Our target was a bacterial phosphinothricin acetyltransferase, with this sequence: MSSGLIRSVTTDDAAAICEIYNYYIENTCISFEYDPVSVEEMTRRISTTTESYPWIVYEQQGKIIGYAYANKYAVREAYKGTLEVTIYTENGNGEKGLGTKLYQHLFDLIDNTTSAHTLMSIIALPNEASVKLHEKLGFEKAGRFKEVGFKFDQWVDVGHWQKML

Our starting design was a minibinder of 82 residues: GLPTFEELAEDYLETLGENFRGWMLAQPPEGASQEEIDAEVAERVAAKRAKMQARYDAWVAEGGENDPDFDVADPFQLNTNV

Folding the sequences together gives this model.
């Protein structure tokens, strides 16, 4: 029995996405942004990203509890076959398989809408839940960059997990 | 017995079709009719269905219940048998 709906994002979802994302900005090193994102700015990011790449949400009983999207890994043309994927779920939500379902659908959309060869996930460490999710879905650790982030008076490592398509 | 292919796959494939259709309607190919969009969606869903069917058939052939973590919708089957 399905407990939720996975669908493409609309700009009307910006406020809900901000509520999920801004928790991580304000309370964790998982996001490397310092300042909360306004609804207006999130609306712009949704519009910009969806011109080229899929962005989906997980909606349960009318509430968005997770989202995932793809974007360019890097701007230079040689990287055109590599996409970065990103996933966020509502903090404290214990819905089983939420991240797996979102990523499975995102990867199928990527396969149908892009010519991507490689997927990359960039993960602030430690983050066992994210690492386990990515490895379950076929990503392998490609590298660890020590102390490249700084937030909340602490240096933060960043890892790259890579999935070949 | 084992769940049927349809029991494992139907919701996933329906969701995929709806999401892909939504993406195509937001970014329609130049000059595409609604019938052409519907046909493309059906073709892509059928391609995924065929992959999922192959995964299901292999799972059944190897004893089914011996792999309780089986996920028919796994979009990347690269490491299943390695």
């Amino acid at each position: 029995m399905s407990s939720g709906l996975i669908r493409s994002v609309t700009t009307d979802d910006a406020a809900a996405i901000c509520e999920i994302y801004n928790y991580y900005i304000e309370n964790t090193c998982i996001s490397f942004e310092y300042d909360p994102v306004s609804v207006e700015e999130m609306t712009r990011r949704i519009s910009t990203t969806t011109e080229s790449y899929p962005w989906i949400v997980y909606e349960q009983q009318g509430k968005i509890i997770g989202y995932a999207y793809a974007n360019k890994y890097a701007v230079r043309e040689a990287y055109k076959g590599t996409l970065e994927v990103t996933i966020y779920t509502e903090n404290g939500n214990g819905e089983k398989g939420l991240g797996t379902k979102l990523y499975q659908h995102l990867f199928d959309l990527i396969d149908n809408t892009t010519s991507a060869h490689t997927l990359m996930s960039i993960i602030a460490l430690p983050n066992e839940a994210s690492v386990k999710l990515h490895e379950k879905l076929g990503f392998e650790k490609a590298g660890r960059f020590k102390e490249v982030g700084f937030k909340f008076d602490q240096w933060v490592d960043v890892g790259h997990w890579q999935k070949m398509l | 017995g084992l769940p049927t292919f349809e029991e494992l796959a139907e919701d996933y494939l329906e969701t995929l079709g709806e999401n892909f259709r939504g993406w195509m309607l937001a970014q329609p190919p130049e000059g595409a009719s609604q019938e052409e969009i519907d046909a493309e969606v059906a073709e892509r869903v059928a391609a995924k269905r065929a992959k999922m069917q192959a995964r299901y058939d292999a799972w059944v052939a190897e004893g089914g219940e011996n792999d309780p973590d089986f996920d028919v919708a796994d979009p990347f089957q690269l490491n299943t048998n390695v």

The site lay mostly on target helices. It offered nonpolar side chains such as L109 and L137, with I6 on a strand, among the more polar Q104, H105, D108 and N112, and it also took in the stretch from T50 to P54. All structures and effects on binding here were computed, and none was tested by experiment. Each candidate was made from the running best and compared with it, beginning with the starting design, which had no reliable placement on the target.

The first candidate was Y12F+K51R, and its evaluation suggested poorer binding. The binder lost a hydroxyl in its first helix and traded one positive side chain for another in its second. Neither version had a dependable position on the target, so there were no contacts to compare, and the two edits could not be judged separately.

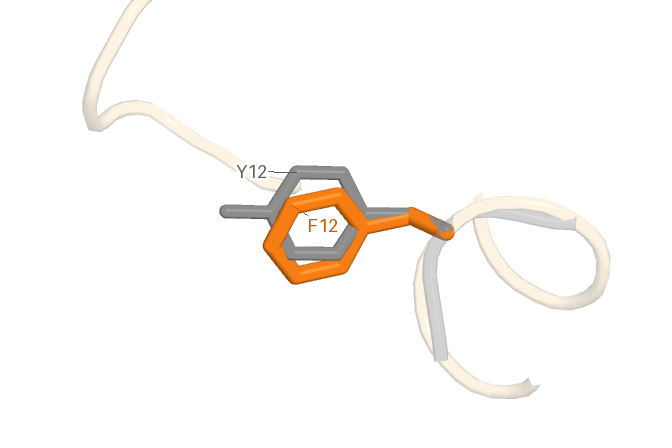
Y12F, with the old binder laid onto the new pose; close-ups show the old side chain in gray, the new in orange and any nearby target residues in blue. Dashes in these pictures mark polar contacts in a single prediction; only those that persist from model to model count as bonds in the text.

Next came P75L, predicted to reduce affinity. Proline restricts the backbone, so leucine may have loosened this binder loop. That was only an inference, since the placement stayed uncertain.

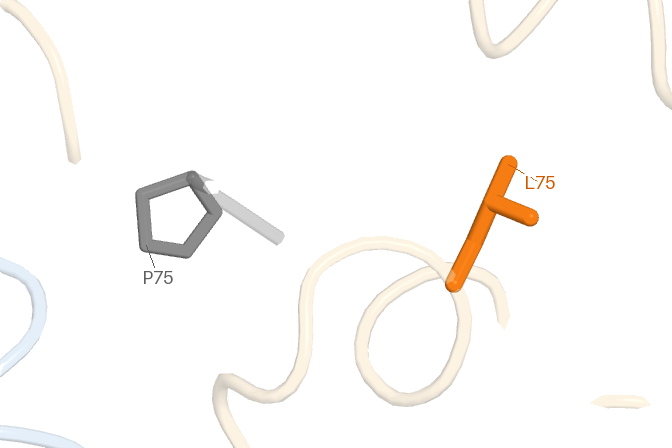
P75L in overlay, with no target residue close enough to draw.

For R44E, we expected weaker binding than the running best's. The edit turned a positive charge negative in the binder's second helix, but without a settled complex we could not tie the loss to any target charge.

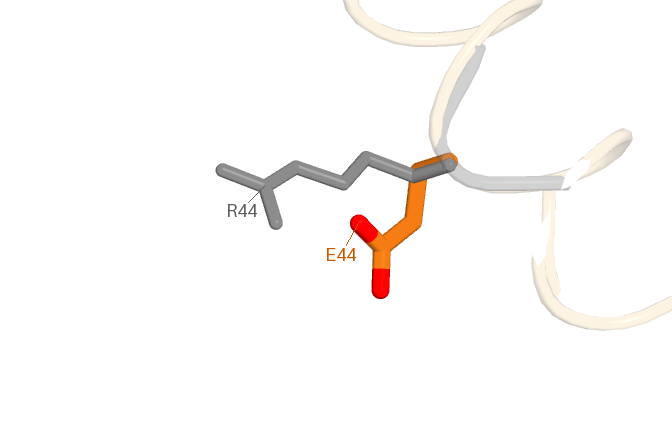
R44E in overlay, with no target residue in range.

When N19H+Q27S was applied, predicted binding went down. The binder's first helix received a polar ring in place of an amide, and a loop glutamine shrank to serine. No trustworthy interface emerged to explain either change.

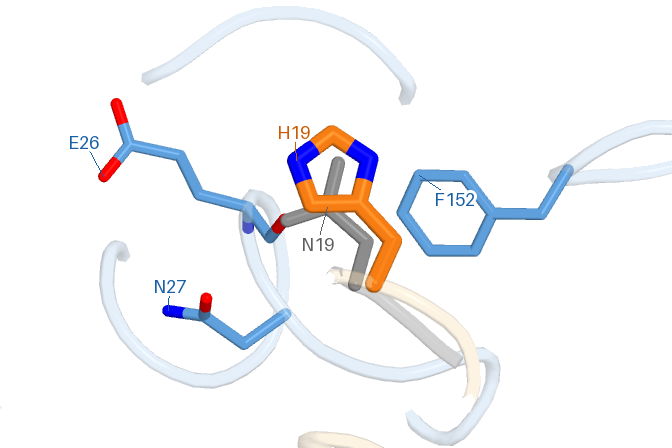
N19H in overlay, with target residues E26, N27 and F152.

L78Y, in a binder loop, disfavored binding in the model. An aliphatic side chain became a larger aromatic one with a hydroxyl, and neither could be assigned a partner on the target.

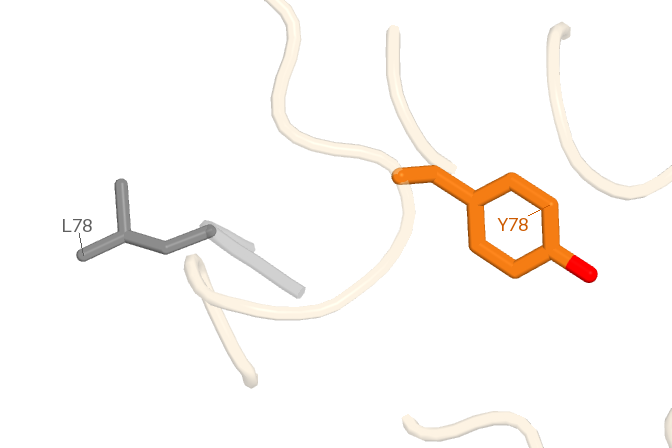
L78Y in overlay, with no target residue nearby.

Evaluating D71N suggested poorer binding. Asparagine kept roughly the shape of this binder loop residue while removing its negative charge. The charge may therefore have mattered, though no reliable contacts showed how.

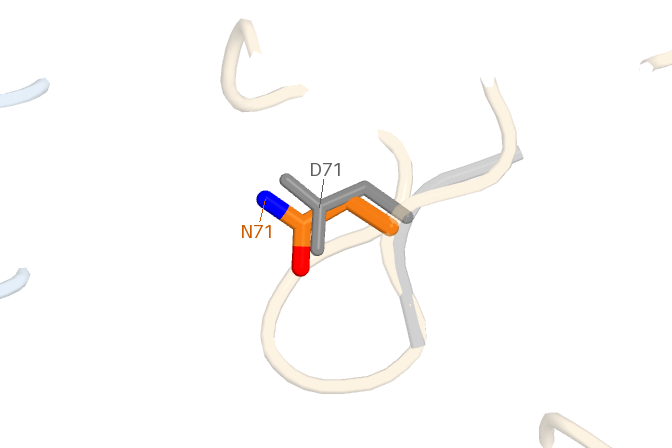
D71N in overlay, with no target residue near enough to appear.

R44Y+D71Q was predicted to lower affinity. The binder gave up a positive and a negative charge for an aromatic ring and a neutral amide. Its placement remained unresolved, as did each edit's share of the loss.

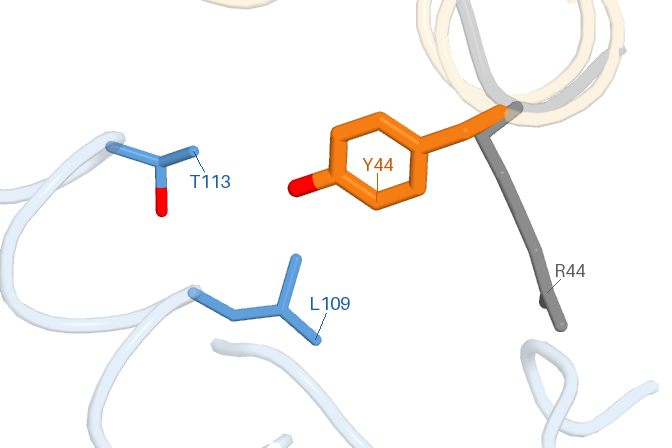
R44Y in overlay, with target residues L109 and T113.

For P75Y, the expectation was weaker binding than the running best's. Tyrosine, like leucine before it, added bulk and removed proline's constraint on the binder loop. Both results fitted a preference for proline, although contacts could not confirm it.

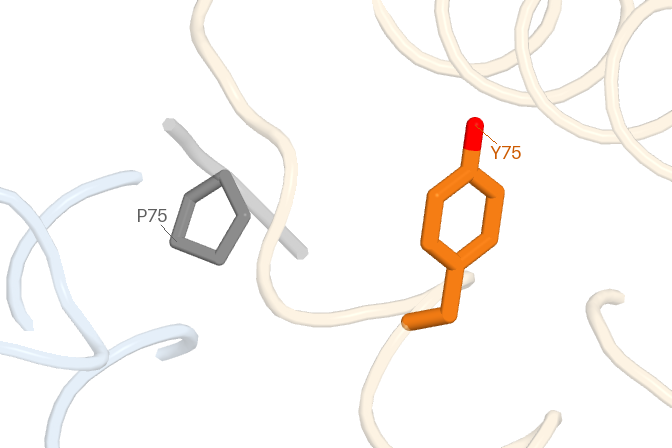
P75Y in overlay, with no target residue within drawing distance.

With N19D applied, computed binding fell. This put a negative charge on the binder's first helix with little change in size. As with histidine, the position stayed polar and the binder found no definite seat.

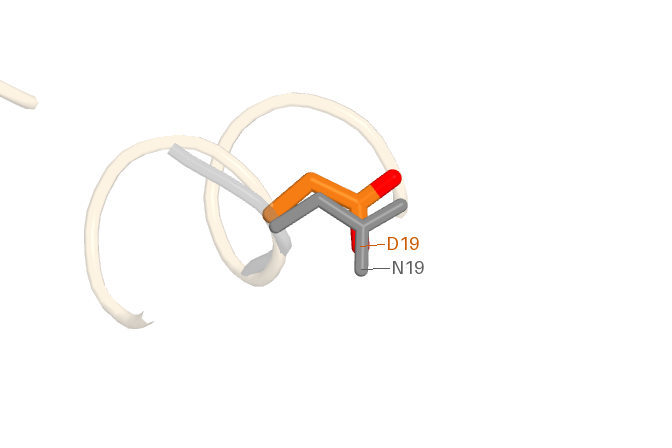
N19D in overlay, with no target residue close by.

W23Y, in the binder's first helix, was predicted to disfavor binding. Tyrosine kept the position aromatic but offered less surface for packing. The modeled complex was too uncertain to say whether that was the cause.

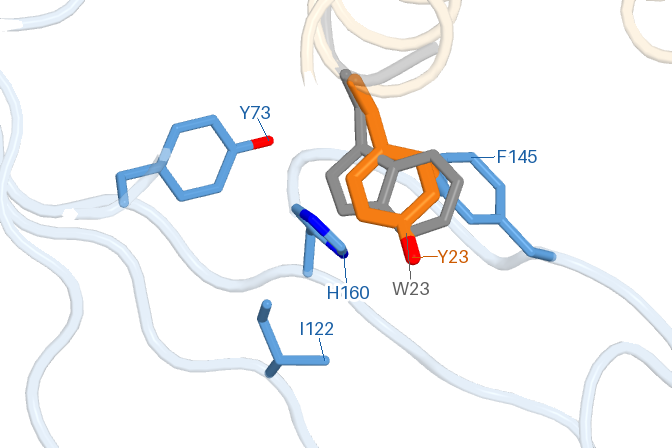
W23Y in overlay, with target residues Y73, I122, F145 and H160.

Assessing T15N suggested poorer binding. The binder's first helix exchanged threonine's methyl and hydroxyl groups for a more polar amide, again with no dependable contacts to interpret. The starting design remained the running best.

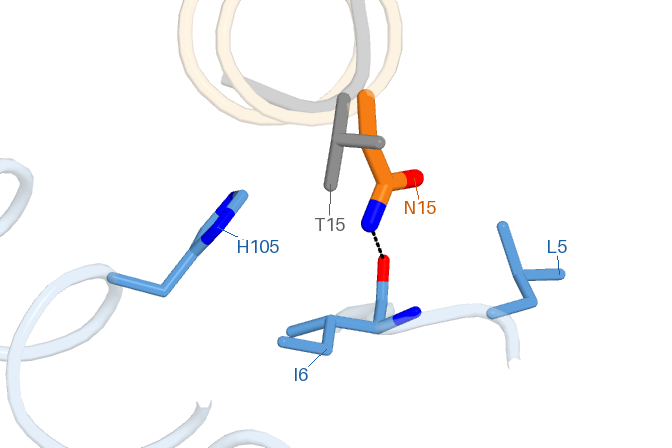
T15N, with target residues L5, I6 and H105.

N19L was predicted to enhance affinity greatly. With asparagine, the binder had lacked a clear placement. With leucine it had one, and L19 rested against the target's R7, H105 and L109.

Why might so small a change have done so much? Leucine is about the size of asparagine, but it can be buried without stripping water from a polar group. The target's leucine, the face of its histidine and the carbon stem of its arginine could all suit such a neighbor. That reading also fitted the poorer results with aspartate and, less directly, with histidine in a paired edit. N19L was carried forward.

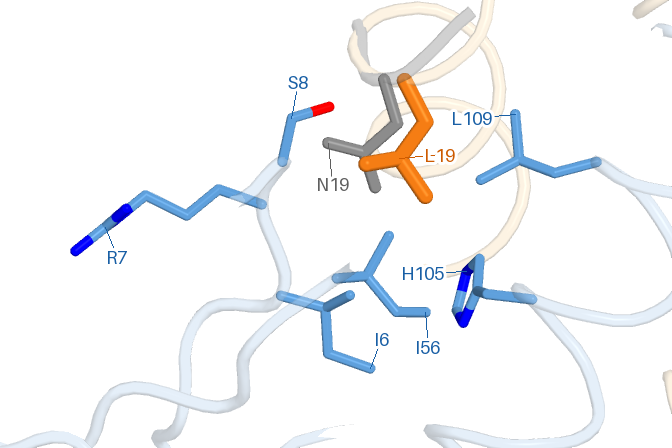
N19L, with target residues I6, R7, S8, I56, H105 and L109.

For F20L, we expected stronger binding than the running best's. The binder's F20 had lain against the target's L109 and N112, and L20 kept both partners. Elsewhere, the backbone of binder Y12 lost a hydrogen bond to target H105, and binder L16 lost its packing against target H105 and D108.

The contacts alone therefore did not explain the gain. Perhaps the smaller, branched side chain fitted beside target L109 more comfortably than a flat ring did. F20L joined N19L in the running best.

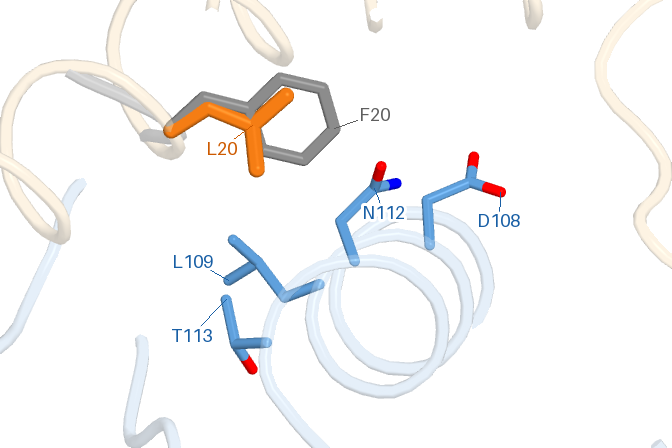
F20L, with target residues D108, L109, N112 and T113.

When Q27H+R44K was applied, predicted binding went up. In the binder's loop, Q27 had made hydrogen bonds to the backbone of target T50 and E51, and H27 preserved them, as a ring with hydrogen-bonding nitrogens can. In the second helix, binder R44 had packed against target N112 and hydrogen-bonded to both its side chain and its backbone. K44 retained only the packing.

So the design improved while giving up hydrogen bonds. Histidine has fewer rotatable bonds than glutamine and may have been cheaper to hold in place, but neither edit was tried alone, and neither could claim the credit. Both were carried forward.

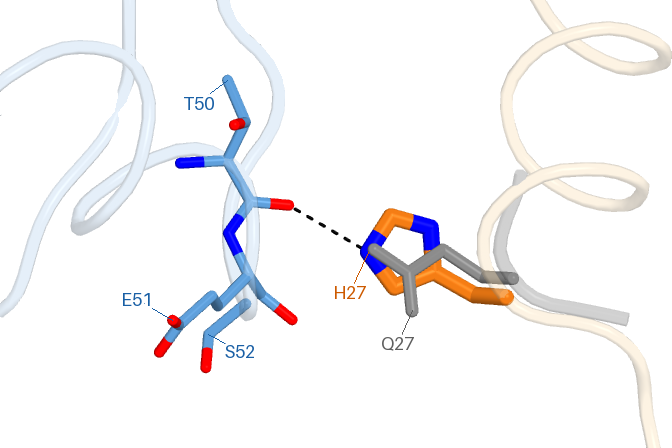
Q27H, with target residues T50, E51 and S52.

L13F+E40A, one edit in each of the binder's first two helices, disfavored binding in the model. Neither position touched the target consistently, before or after, yet the interface shifted. Binder Y12 lost its hydrogen bond to the backbone of target H105, binder D71 lost its bond to target Q104, and binder F76 came away from target G138. In exchange, binder L16 and T80 met target D108 and L137, respectively, and the backbone of binder F76 bonded to target Q104.

One plausible reading was that the edits altered the binder's own packing, and with it the surface presented to the target. Neither was kept.

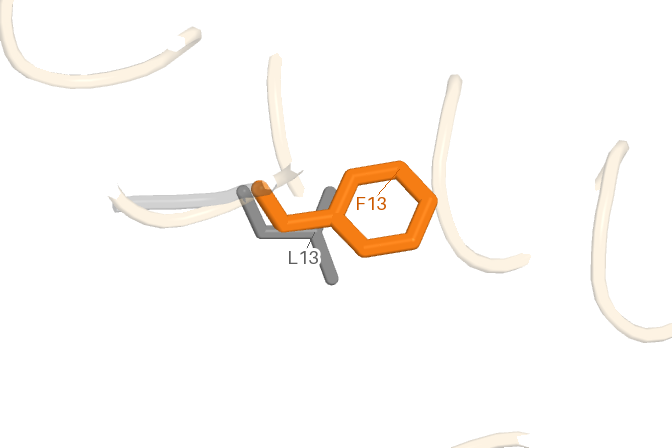
L13F, with no target residue close enough to draw.

Evaluating T15W suggested far poorer binding. The binder's T15 had nestled against target I6 and H105. Tryptophan kept those partners, reached target L109 and added a hydrogen bond to the backbone of I6. But one helical turn away, binder Y12 lost its hydrogen bonds to the backbone of target Q104 and H105, along with its packing against Q104, and gained only packing against target D108.

The large ring probably won its own contacts by pushing the helix out of position, at the tyrosine's expense. Threonine stayed.

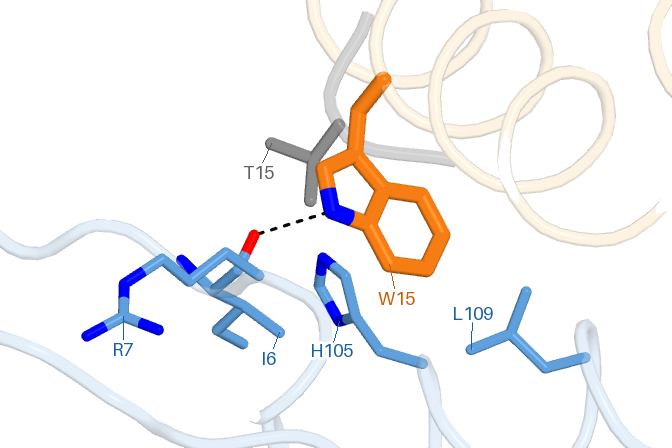
T15W, with target residues I6, R7, H105 and L109.

The best design overall was thus N19L+F20L+Q27H+R44K, with a confidently modeled interface and far better predicted binding than the start. Its sequence was: GLPTFEELAEDYLETLGELLRGWMLAHPPEGASQEEIDAEVAEKVAAKRAKMQARYDAWVAEGGENDPDFDVADPFQLNTNV

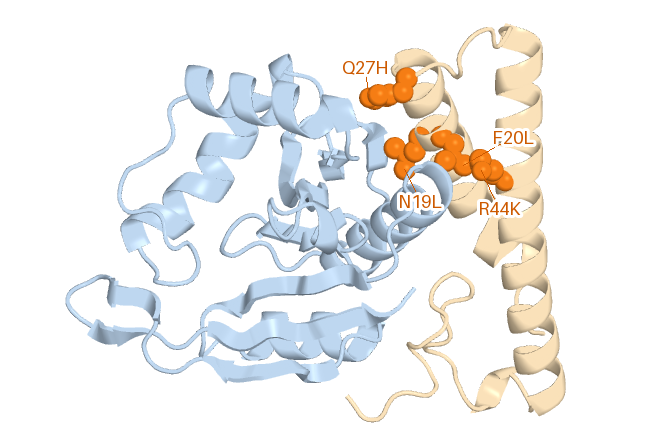
The whole final complex, with the target in pale blue, the binder in pale orange and the side chains that differ from the start as orange spheres.

So what did this target want from a binder? Above all, the predictions favored a nonpolar face on the binder's first helix. Leucine at position 19 was the clearest preference, lying against target I6, R7, H105 and L109 in the final model. Beside it, leucine was preferred to phenylalanine at position 20. The compact T15 met target I6 and H105, while the broad ring of binder W23 covered target S52, Y53, P54 and T113.

Around that face, the favored design placed polar groups with specific partners. Binder Y12 packed against target Q104 and H105 and hydrogen-bonded to their backbone and to D108. Binder H27 bonded to the backbone of target T50 and E51. From the binder's second helix, K44 leaned on target N112 and K48 formed a salt bridge with target D108. Farther along the binder, D71 bonded to target Q104, and the nonpolar F76 covered target L137 and G138. K48 and F76 were never varied, so their roles rested on the modeled contacts alone.

The predictions argued against a polar residue at binder position 19 and against tryptophan's bulk at 15. More tentatively, since those candidates had no settled placement, they favored keeping the binder's W23, D71, P75 and L78, and avoiding asparagine at 15 or a negative charge at 44. They also counseled care with any edit that cost Y12 its hold on the target backbone, even when new contacts appeared elsewhere.